User: The target is the RQC P-site tRNA stabilizing factor from Bacillota, and the binder is an antibody Fv.

Target sequence: MRLDKFLKVSRVIKRRTVANEAADGGRVSINGKVVKPSYEVKVGDVVEIKFGDKISKFEIIQIPKVQGKDIGEYIKIL

Starting design: VH: EVQLVESGGGLVQPGGSLRLSCAASGFNFLLYIYHWVRQAPGKGLEWVAYIGILVGETSYADSVKGRFTISADTSKNTAYLQMNSLRAEDTAVYYCARGGGSGPQSNIFAYWGQGTLVTVSS VL: DIQMTQSPSSLSASVGDRVTITCRASQSISNYLAWYQQKPGKAPKLLIYSASSLQSGVPSRFSGSGSGTDFTLTISSLQPEDFATYYCQQIYSDDLTFGQGTKVEIK

A model of the two together, with the target as the first chain:
Amino acid sequence: MRLDKFLKVSRVIKRRTVANEAADGGRVSINGKVVKPSYEVKVGDVVEIKFGDKISKFEIIQIPKVQGKDIGEYIKIL
Amino acid sequence: EVQLVESGGGLVQPGGSLRLSCAASGFNFLLYIYHWVRQAPGKGLEWVAYIGILVGETSYADSVKGRFTISADTSKNTAYLQMNSLRAEDTAVYYCARGGGSGPQSNIFAYWGQGTLVTVSS
Amino acid sequence: DIQMTQSPSSLSASVGDRVTITCRASQSISNYLAWYQQKPGKAPKLLIYSASSLQSGVPSRFSGSGSGTDFTLTISSLQPEDFATYYCQQIYSDDLTFGQGTKVEIK
């Protein structure tokens, strides 16, 4: 699953265009490396997002396959 | 046991400011998107703004853009709506609502506060 | 944005009546529709989501149907506590919009 789609489907970021712009703008890192919106996410990825002055960090614990569940089903906040 | 409690409504003159609060309890505050929805007297429901707590994503209806600011304090499990340059047409009951968790059904408002009245009048 | 139009704007009915309220979207929203009940002085209460799924704790006399652009909320046998205003909401796009409401009154 693309990173920008994952962020939208998990509702970490509600709007897909906002998720895409965040990653395309270099504000999203996976395991310490800045990634593009097209990055293929995997379980165990440690994601860091800079959004304004806020830095948020979480681990991907499940990739969504169908309609969503709680955000805690997909990420572990670090 | 999920609760949302709004406060901060009142009477204010045009051009004035108010800050509304939405205190949340009974669930993990970080995992959800919070909305403000308003209802003018005798009128229908109008979405105003949202905040996603984890990353701080915000969005606003065109009618309030540039005048209202949504924010949150995670240490208090509270979302805020700062309302500036208030107009008579902002008079409404303001509800705090919690969106669903994640995925496509996250736009469902299963939990609402009881609302707080804002009256903008000379 | 997606406009939601409810019919009728108001209706009068007696206890025990079958009540039908319709909601029309300006474009297809698949089954991404919710129904809410609101009593005077109270917050809206979720009744139906995904067009036809009954929210937990909602009586089985409430049902929803439809997909695409045309949706229906049905109350099979109206009870005294069902006199309220009902709103549909499209949940298809992130620019959330509500119908204008349908007031159900005691005849």
């Amino acid at each position: 699953m693309r990173l920008d789609k994952f962020l939208k489907v998990s509702r970490v970021i509600k709007r897909r265009t906002v998720a895409n712009e965040a990653a395309d703008g270099g504000r999203v890192s996976i395991n310490g490396k800045v990634v593009k919106p097209s990055y293929e996410v995997k379980v165990g990825d440690v994601v860091e997002i800079k959004f304004g002055d806020k830095i948020s960090k979480f681990e991907i614990i499940q990739i969504p396959k169908v309609q969503g569940k709680d955000i805690g089903e997909y990420i572990k906040i670090l | 046991e999920v609760q949302l409690v709004e406060s901060g409504g009142g009477l204010v003159q045009p051009g004035g400011s108010l800050r509304l609060s939405c205190a949340a309890s009974g669930f993990n505050f970080l995992l959800y998107i919070y909305h403000w929805v308003r209802q003018a007297p005798g009128k229908g429901l109008e979405w105003v703004a949202y905040i996603g707590i984890l990353v701080g994503e915000t969005s606003y209806a065109d009618s309030v853009k540039g005048r209202f600011t949504i924010s949150a304090d995670t240490s208090k499990n509270t979302a805020y709506l700062q309302m500036n340059s208030l107009r008579a047409e902002d008079t409404a009951v303001y509800y705090c609502a919690r969106g669903g968790g994640s995925g496509p059904q996250s736009n469902i408002f299963a939990y609402w506060g009881q609302g707080t009245l804002v009256t903008v009048s000379s | 944005d997606i406009q939601m139009t409810q019919s009728p704007s108001s209706l009068s009915a007696s206890v025990g009546d079958r009540v039908t309220i319709t909601c029309r979207a300006s474009q297809s929203i698949s089954n991404y529709l919710a129904w809410y009940q609101q009593k005077p002085g109270k917050a809206p209460k979720l009744l139906i989501y995904s067009a036809s799924s009954l929210q937990s704790g909602v009586p089985s006399r409430f049902s929803g149907s439809g997909s695409g652009t045309d949706f229906t909320l049905t109350i099979s046998s109206l009870q005294p506590e069902d006199f309220a205003t009902y709103y549909c909401q499209q949940i298809y796009s992130d620019d959330l919009t509500f119908g204008q409401g349908t007031k159900v009154e005691i005849k």

What is the site like?

Model: It combines a basic loop, carrying target Arg11, Lys14 and Arg15, with hydrophobic target residues such as Val12, Ile49, Phe51, Ile71 and Ile77. Every structure and binding outcome here is computed rather than measured. Numbering is sequential along each chain, not by an antibody scheme. Each mutant is compared with the parent, the best design so far.

User: What does heavy-chain Glu57 to Tyr do?

Model: The glutamate lies against target Ile13, Lys14, Val18 and Phe51, and hydrogen bonds to the backbone of Lys14 and Arg15. With tyrosine, predicted affinity decreases sharply. No reliable pose emerges, but the ring probably cannot reproduce the carboxylate's fit against that backbone.

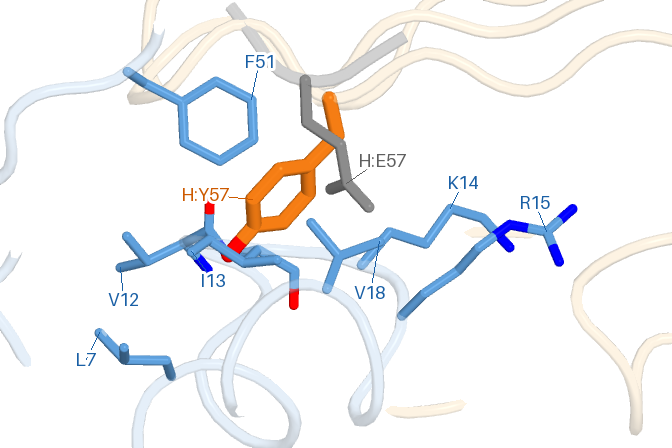
Heavy-chain Glu57 to Tyr, overlaid on the parent's pose near target Lys14, Arg15 and Phe51, with the old side chain gray, the new one orange and target residues blue. Each close-up shows one of several predicted models, with close polar atoms joined by dashes; a bond that most other predictions lack is treated as absent in the text.

User: And heavy-chain Leu31 to Tyr?

Model: The leucine touches target Ile71. The modelled interaction gets stronger, and this mutant becomes the parent. Tyrosine keeps that contact and also reaches target Asp70, Gly72 and Ile77, so broader coverage likely explains the gain.

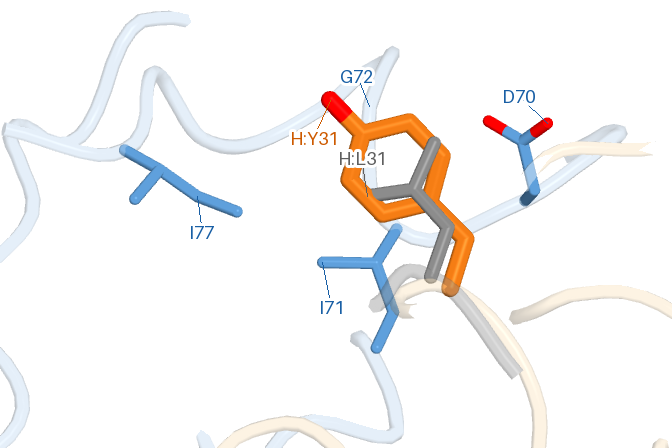
Heavy-chain Leu31 to Tyr beside target Asp70, Ile71, Gly72 and Ile77.

User: What about light-chain Asp94 to Asn?

Model: In the current parent, the aspartate forms a salt bridge with target Arg15. The mutation is computed to be unfavorable. Asparagine still touches that arginine and hydrogen bonds to target Lys14, which apparently does not make up for the missing charge.

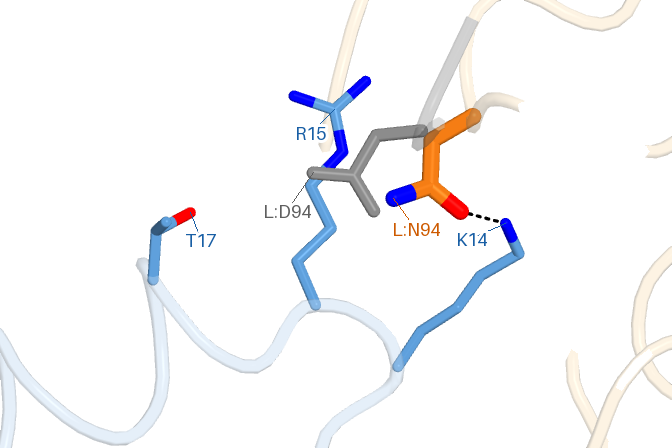
Light-chain Asp94 to Asn near target Lys14 and Arg15.

User: How does heavy-chain Glu57 to Asn fare?

Model: The glutamate still holds the backbone of target Lys14 and Arg15. Predicted affinity is much lower with asparagine, and the antibody cannot be placed with confidence. A shorter, neutral side chain may lack both the reach and the charge for this loop.

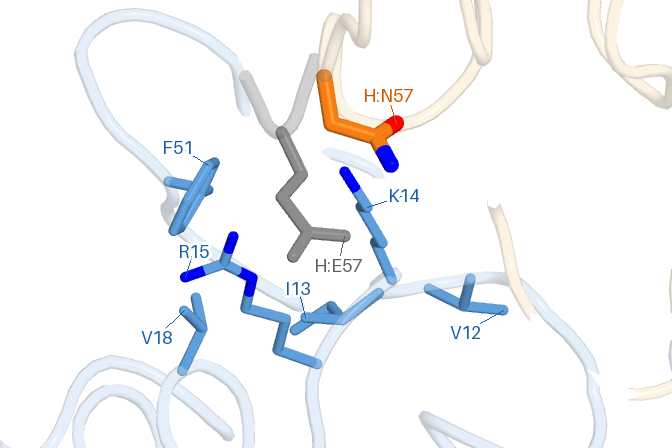
Heavy-chain Glu57 to Asn near target Ile13, Lys14 and Arg15.

User: Suppose heavy-chain Ile33 to Glu comes with heavy-chain Glu57 to Tyr?

Model: The isoleucine rests against target Arg11 and Lys14, while the original glutamate bonds to the same loop's backbone. The pair is predicted to be very harmful, leaving no dependable pose. The tyrosine mutation does similar damage alone, so this shows only that an acid at heavy-chain position 33 does not rescue it.

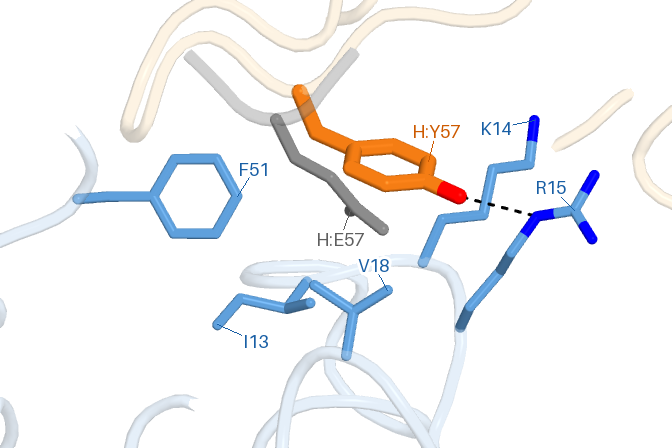
Heavy-chain Glu57 to Tyr with target Lys14, Arg15 and Val18.

User: What about heavy-chain Tyr32 to Arg with heavy-chain Tyr50 to Asn?

Model: The first tyrosine hydrogen bonds to target Asp70; the second lies along target Lys14 and Arg15, bonding to the latter. The modelled interaction gets weaker. The pose changes, with the new arginine finding no stable contact and the asparagine bonding to target Lys14. Losing either ring could contribute.

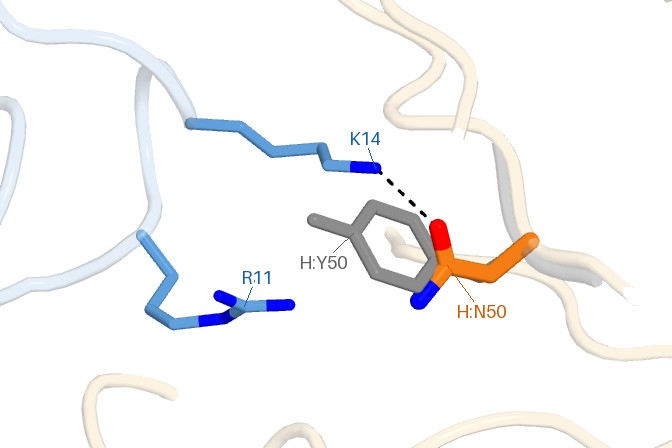
Heavy-chain Tyr50 to Asn near target Arg11 and Lys14, with the parent overlaid on the mutant's pose.

User: And heavy-chain Leu54 to Lys with heavy-chain Gln105 to Pro?

Model: The leucine nestles against target Val12 and Ile77, and its backbone bonds to target Lys54 and Ser56. The glutamine's backbone bonds to target Gln67. Together the mutations are computed to be strongly unfavorable, with no trustworthy pose. Lysine may be burying a charge, or proline may distort its loop; their effects cannot be separated.

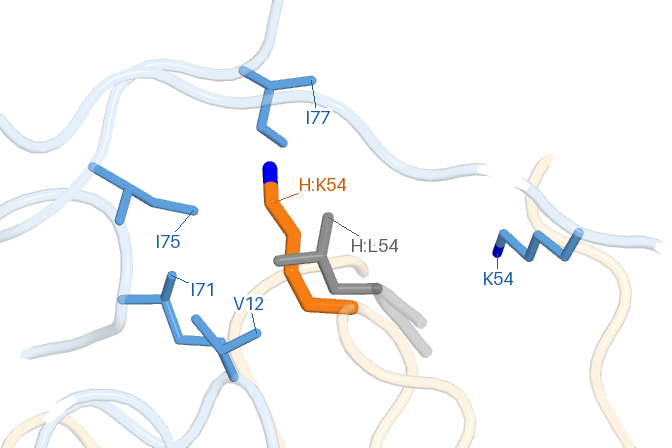
Heavy-chain Leu54 to Lys, overlaid on the parent's pose near target Val12 and Ile77.

User: What does heavy-chain Tyr32 to Arg do alone?

Model: The tyrosine both leans on target Asp70 and hydrogen bonds to it. Predicted affinity decreases. Arginine makes a salt bridge with that aspartate, but heavy-chain Tyr31 loses contact with it. The neighboring rings seem to suit this surface better than a charge pair does.

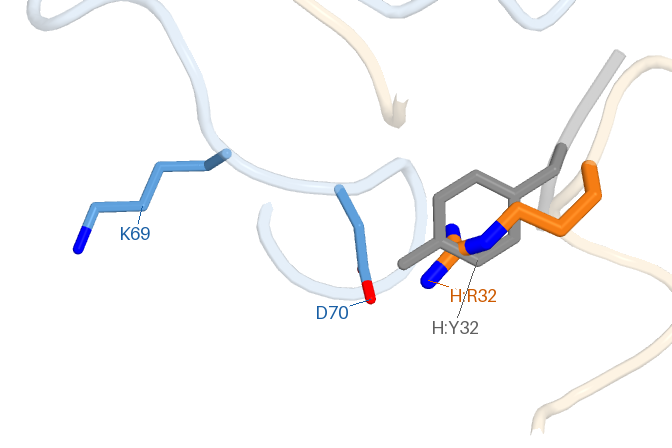
Heavy-chain Tyr32 to Arg beside target Lys69 and Asp70.

User: How about heavy-chain Asn107 to Gln?

Model: The asparagine hydrogen bonds to target Lys14. The mutation is predicted to be harmless but brings no clear gain, so the parent stays. Glutamine adds contact with target Arg11 and keeps the hydrogen bond, suggesting that either amide does much the same job.

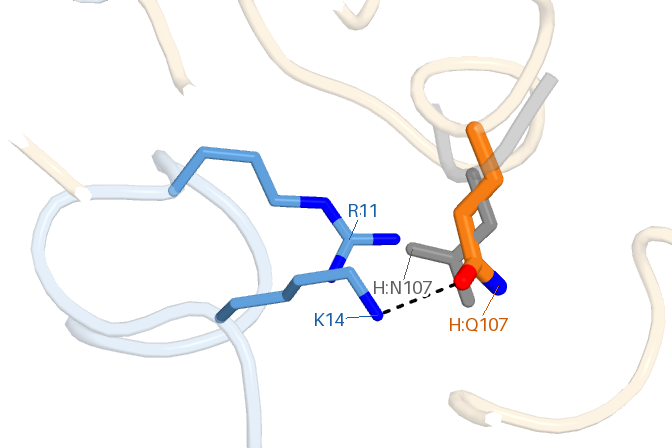
Heavy-chain Asn107 to Gln near target Arg11 and Lys14.

User: What happens with light-chain Asp94 to Trp?

Model: The aspartate pairs with target Arg15. The modelled interaction gets much weaker. Tryptophan lies against target Lys14 and Arg15 but cannot form a salt bridge. As with asparagine, the lost charge probably matters, and bulk may add to the cost.

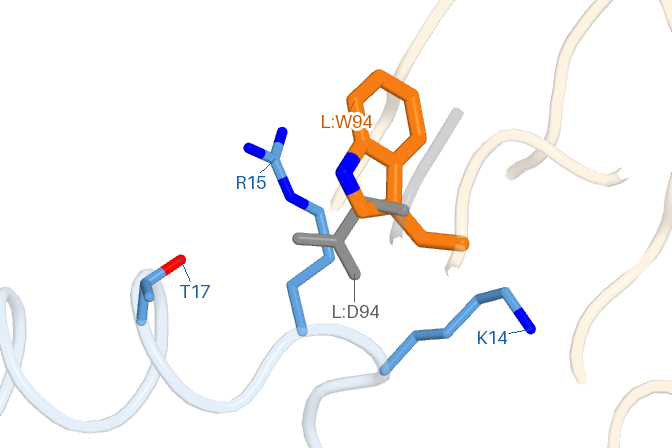
Light-chain Asp94 to Trp beside target Lys14, Arg15 and Thr17.

User: And heavy-chain Gly103 to Arg?

Model: The glycine's backbone hydrogen bonds to target Arg11 and to the backbone of target Val9. Predicted affinity is lower for this mutant. The arginine instead meets target Gln67, Gly68 and Lys69, bonding to the Gly68 backbone. Glycine's small size probably permits a close approach that these contacts cannot replace.

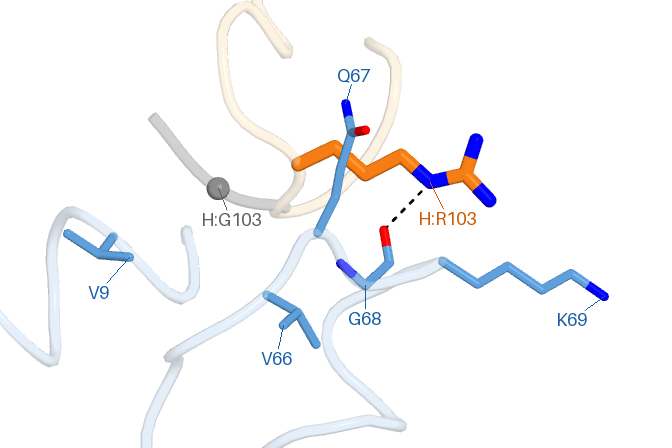
Heavy-chain Gly103 to Arg among target Val9, Gln67, Gly68 and Lys69.

User: What about heavy-chain Gly100 to Tyr with heavy-chain Asn107 to Asp?

Model: The glycine has no consistent target contact, and the asparagine bonds to target Lys14. The pair is predicted to be helpful, and both mutations enter the parent. Aspartate forms salt bridges with target Arg11 and Lys14, while tyrosine only grazes target Gln67 and Lys69. Charge pairing is a plausible reason, but neither mutation is tested alone.

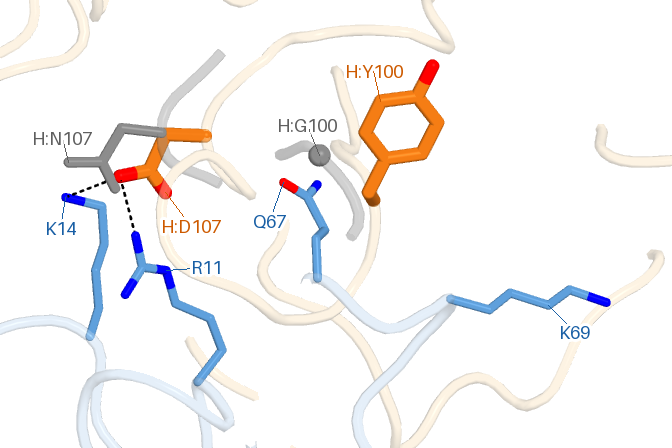
Heavy-chain Asn107 to Asp and Gly100 to Tyr with target Arg11, Lys14, Gln67 and Lys69.

User: How does heavy-chain Tyr50 to Phe fare?

Model: The tyrosine contacts target Lys14 and Arg15, hydrogen bonding to the arginine. Predicted affinity is essentially unchanged, and the parent keeps tyrosine. Phenylalanine preserves the ring contacts, although the hydrogen bond and some light-chain salt bridges disappear. The hydroxyl therefore looks dispensable.

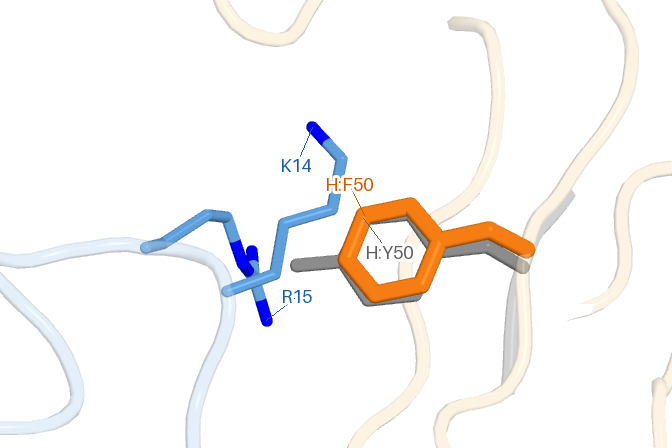
Heavy-chain Tyr50 to Phe beside target Lys14 and Arg15.

User: Suppose heavy-chain Val55 to Leu comes with heavy-chain Asp107 to Ile?

Model: The valine sits among target Val12, Ile49 and Phe51, and the aspartate pairs with target Arg11 and Lys14. Predicted affinity decreases steeply, and no convincing pose remains. Leucine may crowd the hydrophobic patch, while isoleucine removes a complementary charge; either or both could be responsible.

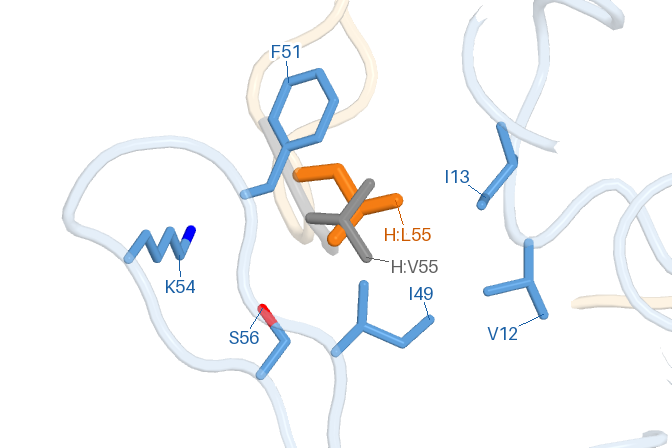
Heavy-chain Val55 to Leu near target Val12, Ile49 and Phe51.

User: What does heavy-chain Ser59 to Tyr do?

Model: The serine hydrogen bonds to target Arg15. This mutation is computed to be favorable and joins the parent. The ring now lies against that arginine, and its broad surface may outweigh losses elsewhere, including heavy-chain Tyr50's hydrogen bond to target Arg15 and heavy-chain Asp107's salt bridge with target Arg11.

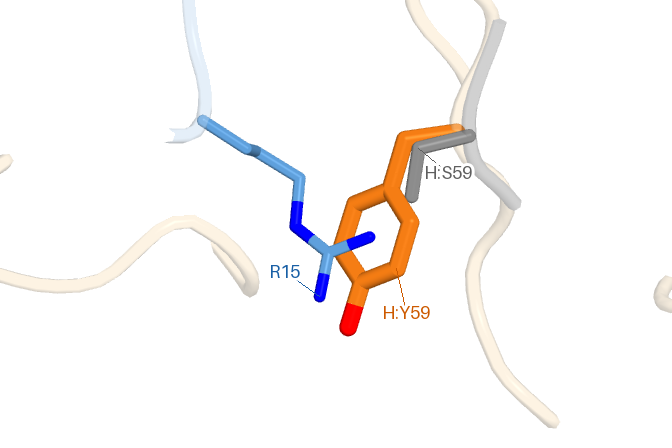
Heavy-chain Ser59 to Tyr beside target Arg15.

User: And heavy-chain Val55 to Gln?

Model: In this parent, the valine touches target Ile49 and Phe51. Predicted affinity is far lower with glutamine. It bonds to the backbone of target Val12 and still meets Phe51, but loses Ile49, while heavy-chain Tyr31 and Tyr32 let go of target Asp70. A longer, polar side chain probably fits this patch poorly.

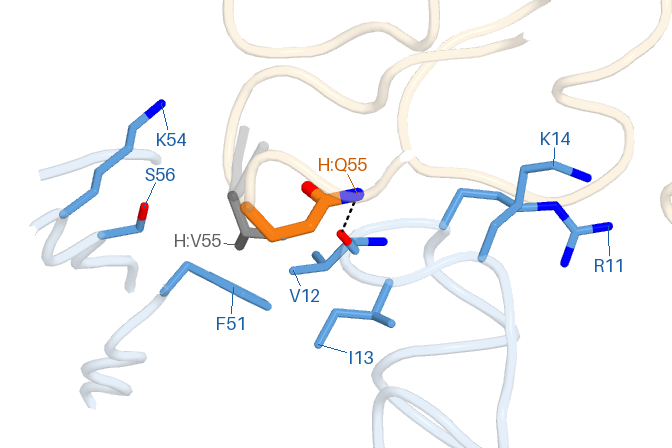
Heavy-chain Val55 to Gln near target Val12 and Phe51.

User: Which design is best overall?

Model: It is the one carrying heavy-chain Leu31 to Tyr, Ser59 to Tyr, Gly100 to Tyr and Asn107 to Asp. Its predicted affinity is much higher than the starting design's, and its interface is modelled with confidence.

Final design: VH: EVQLVESGGGLVQPGGSLRLSCAASGFNFLYYIYHWVRQAPGKGLEWVAYIGILVGETYYADSVKGRFTISADTSKNTAYLQMNSLRAEDTAVYYCARGYGSGPQSDIFAYWGQGTLVTVSS VL: DIQMTQSPSSLSASVGDRVTITCRASQSISNYLAWYQQKPGKAPKLLIYSASSLQSGVPSRFSGSGSGTDFTLTISSLQPEDFATYYCQQIYSDDLTFGQGTKVEIK

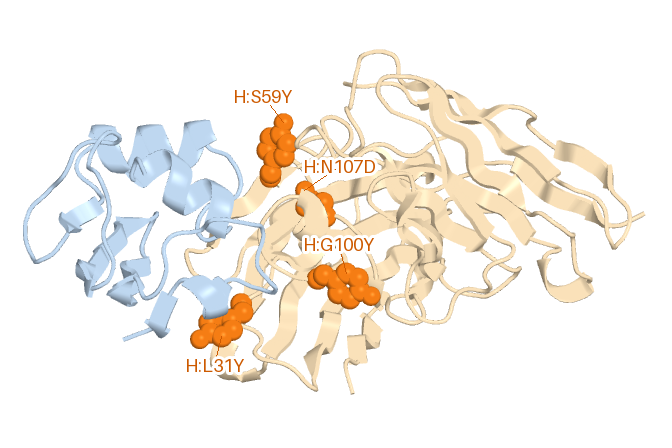
The whole final complex, with the target pale blue, the binder pale orange and side chains that differ from the start as orange spheres.

User: So what does this target want from a binder?

Model: The predictions favor acids facing the basic loop. Heavy-chain Glu57 holds the backbone of target Lys14 and Arg15, and light-chain Asp94 pairs with their side chains. Heavy-chain Asp107 fits this pattern, though its own contribution is not isolated.

They also favor aromatic rings: heavy-chain Tyr31 and Tyr32 around target Asp70, and heavy-chain Tyr59 against target Arg15, with either tyrosine or phenylalanine at heavy-chain position 50. The hydrophobic patch appears to prefer compact, nonpolar heavy-chain Val55 and, less certainly, heavy-chain Leu54. Glycine suits heavy-chain position 103, where the backbones meet.

The predictions argue against replacing the acids at heavy-chain 57 and light-chain 94, putting long polar side chains into the hydrophobic patch, or introducing arginine at heavy-chain 32 or 103. In these models, a new hydrogen bond or salt bridge need not repay the fit it displaces.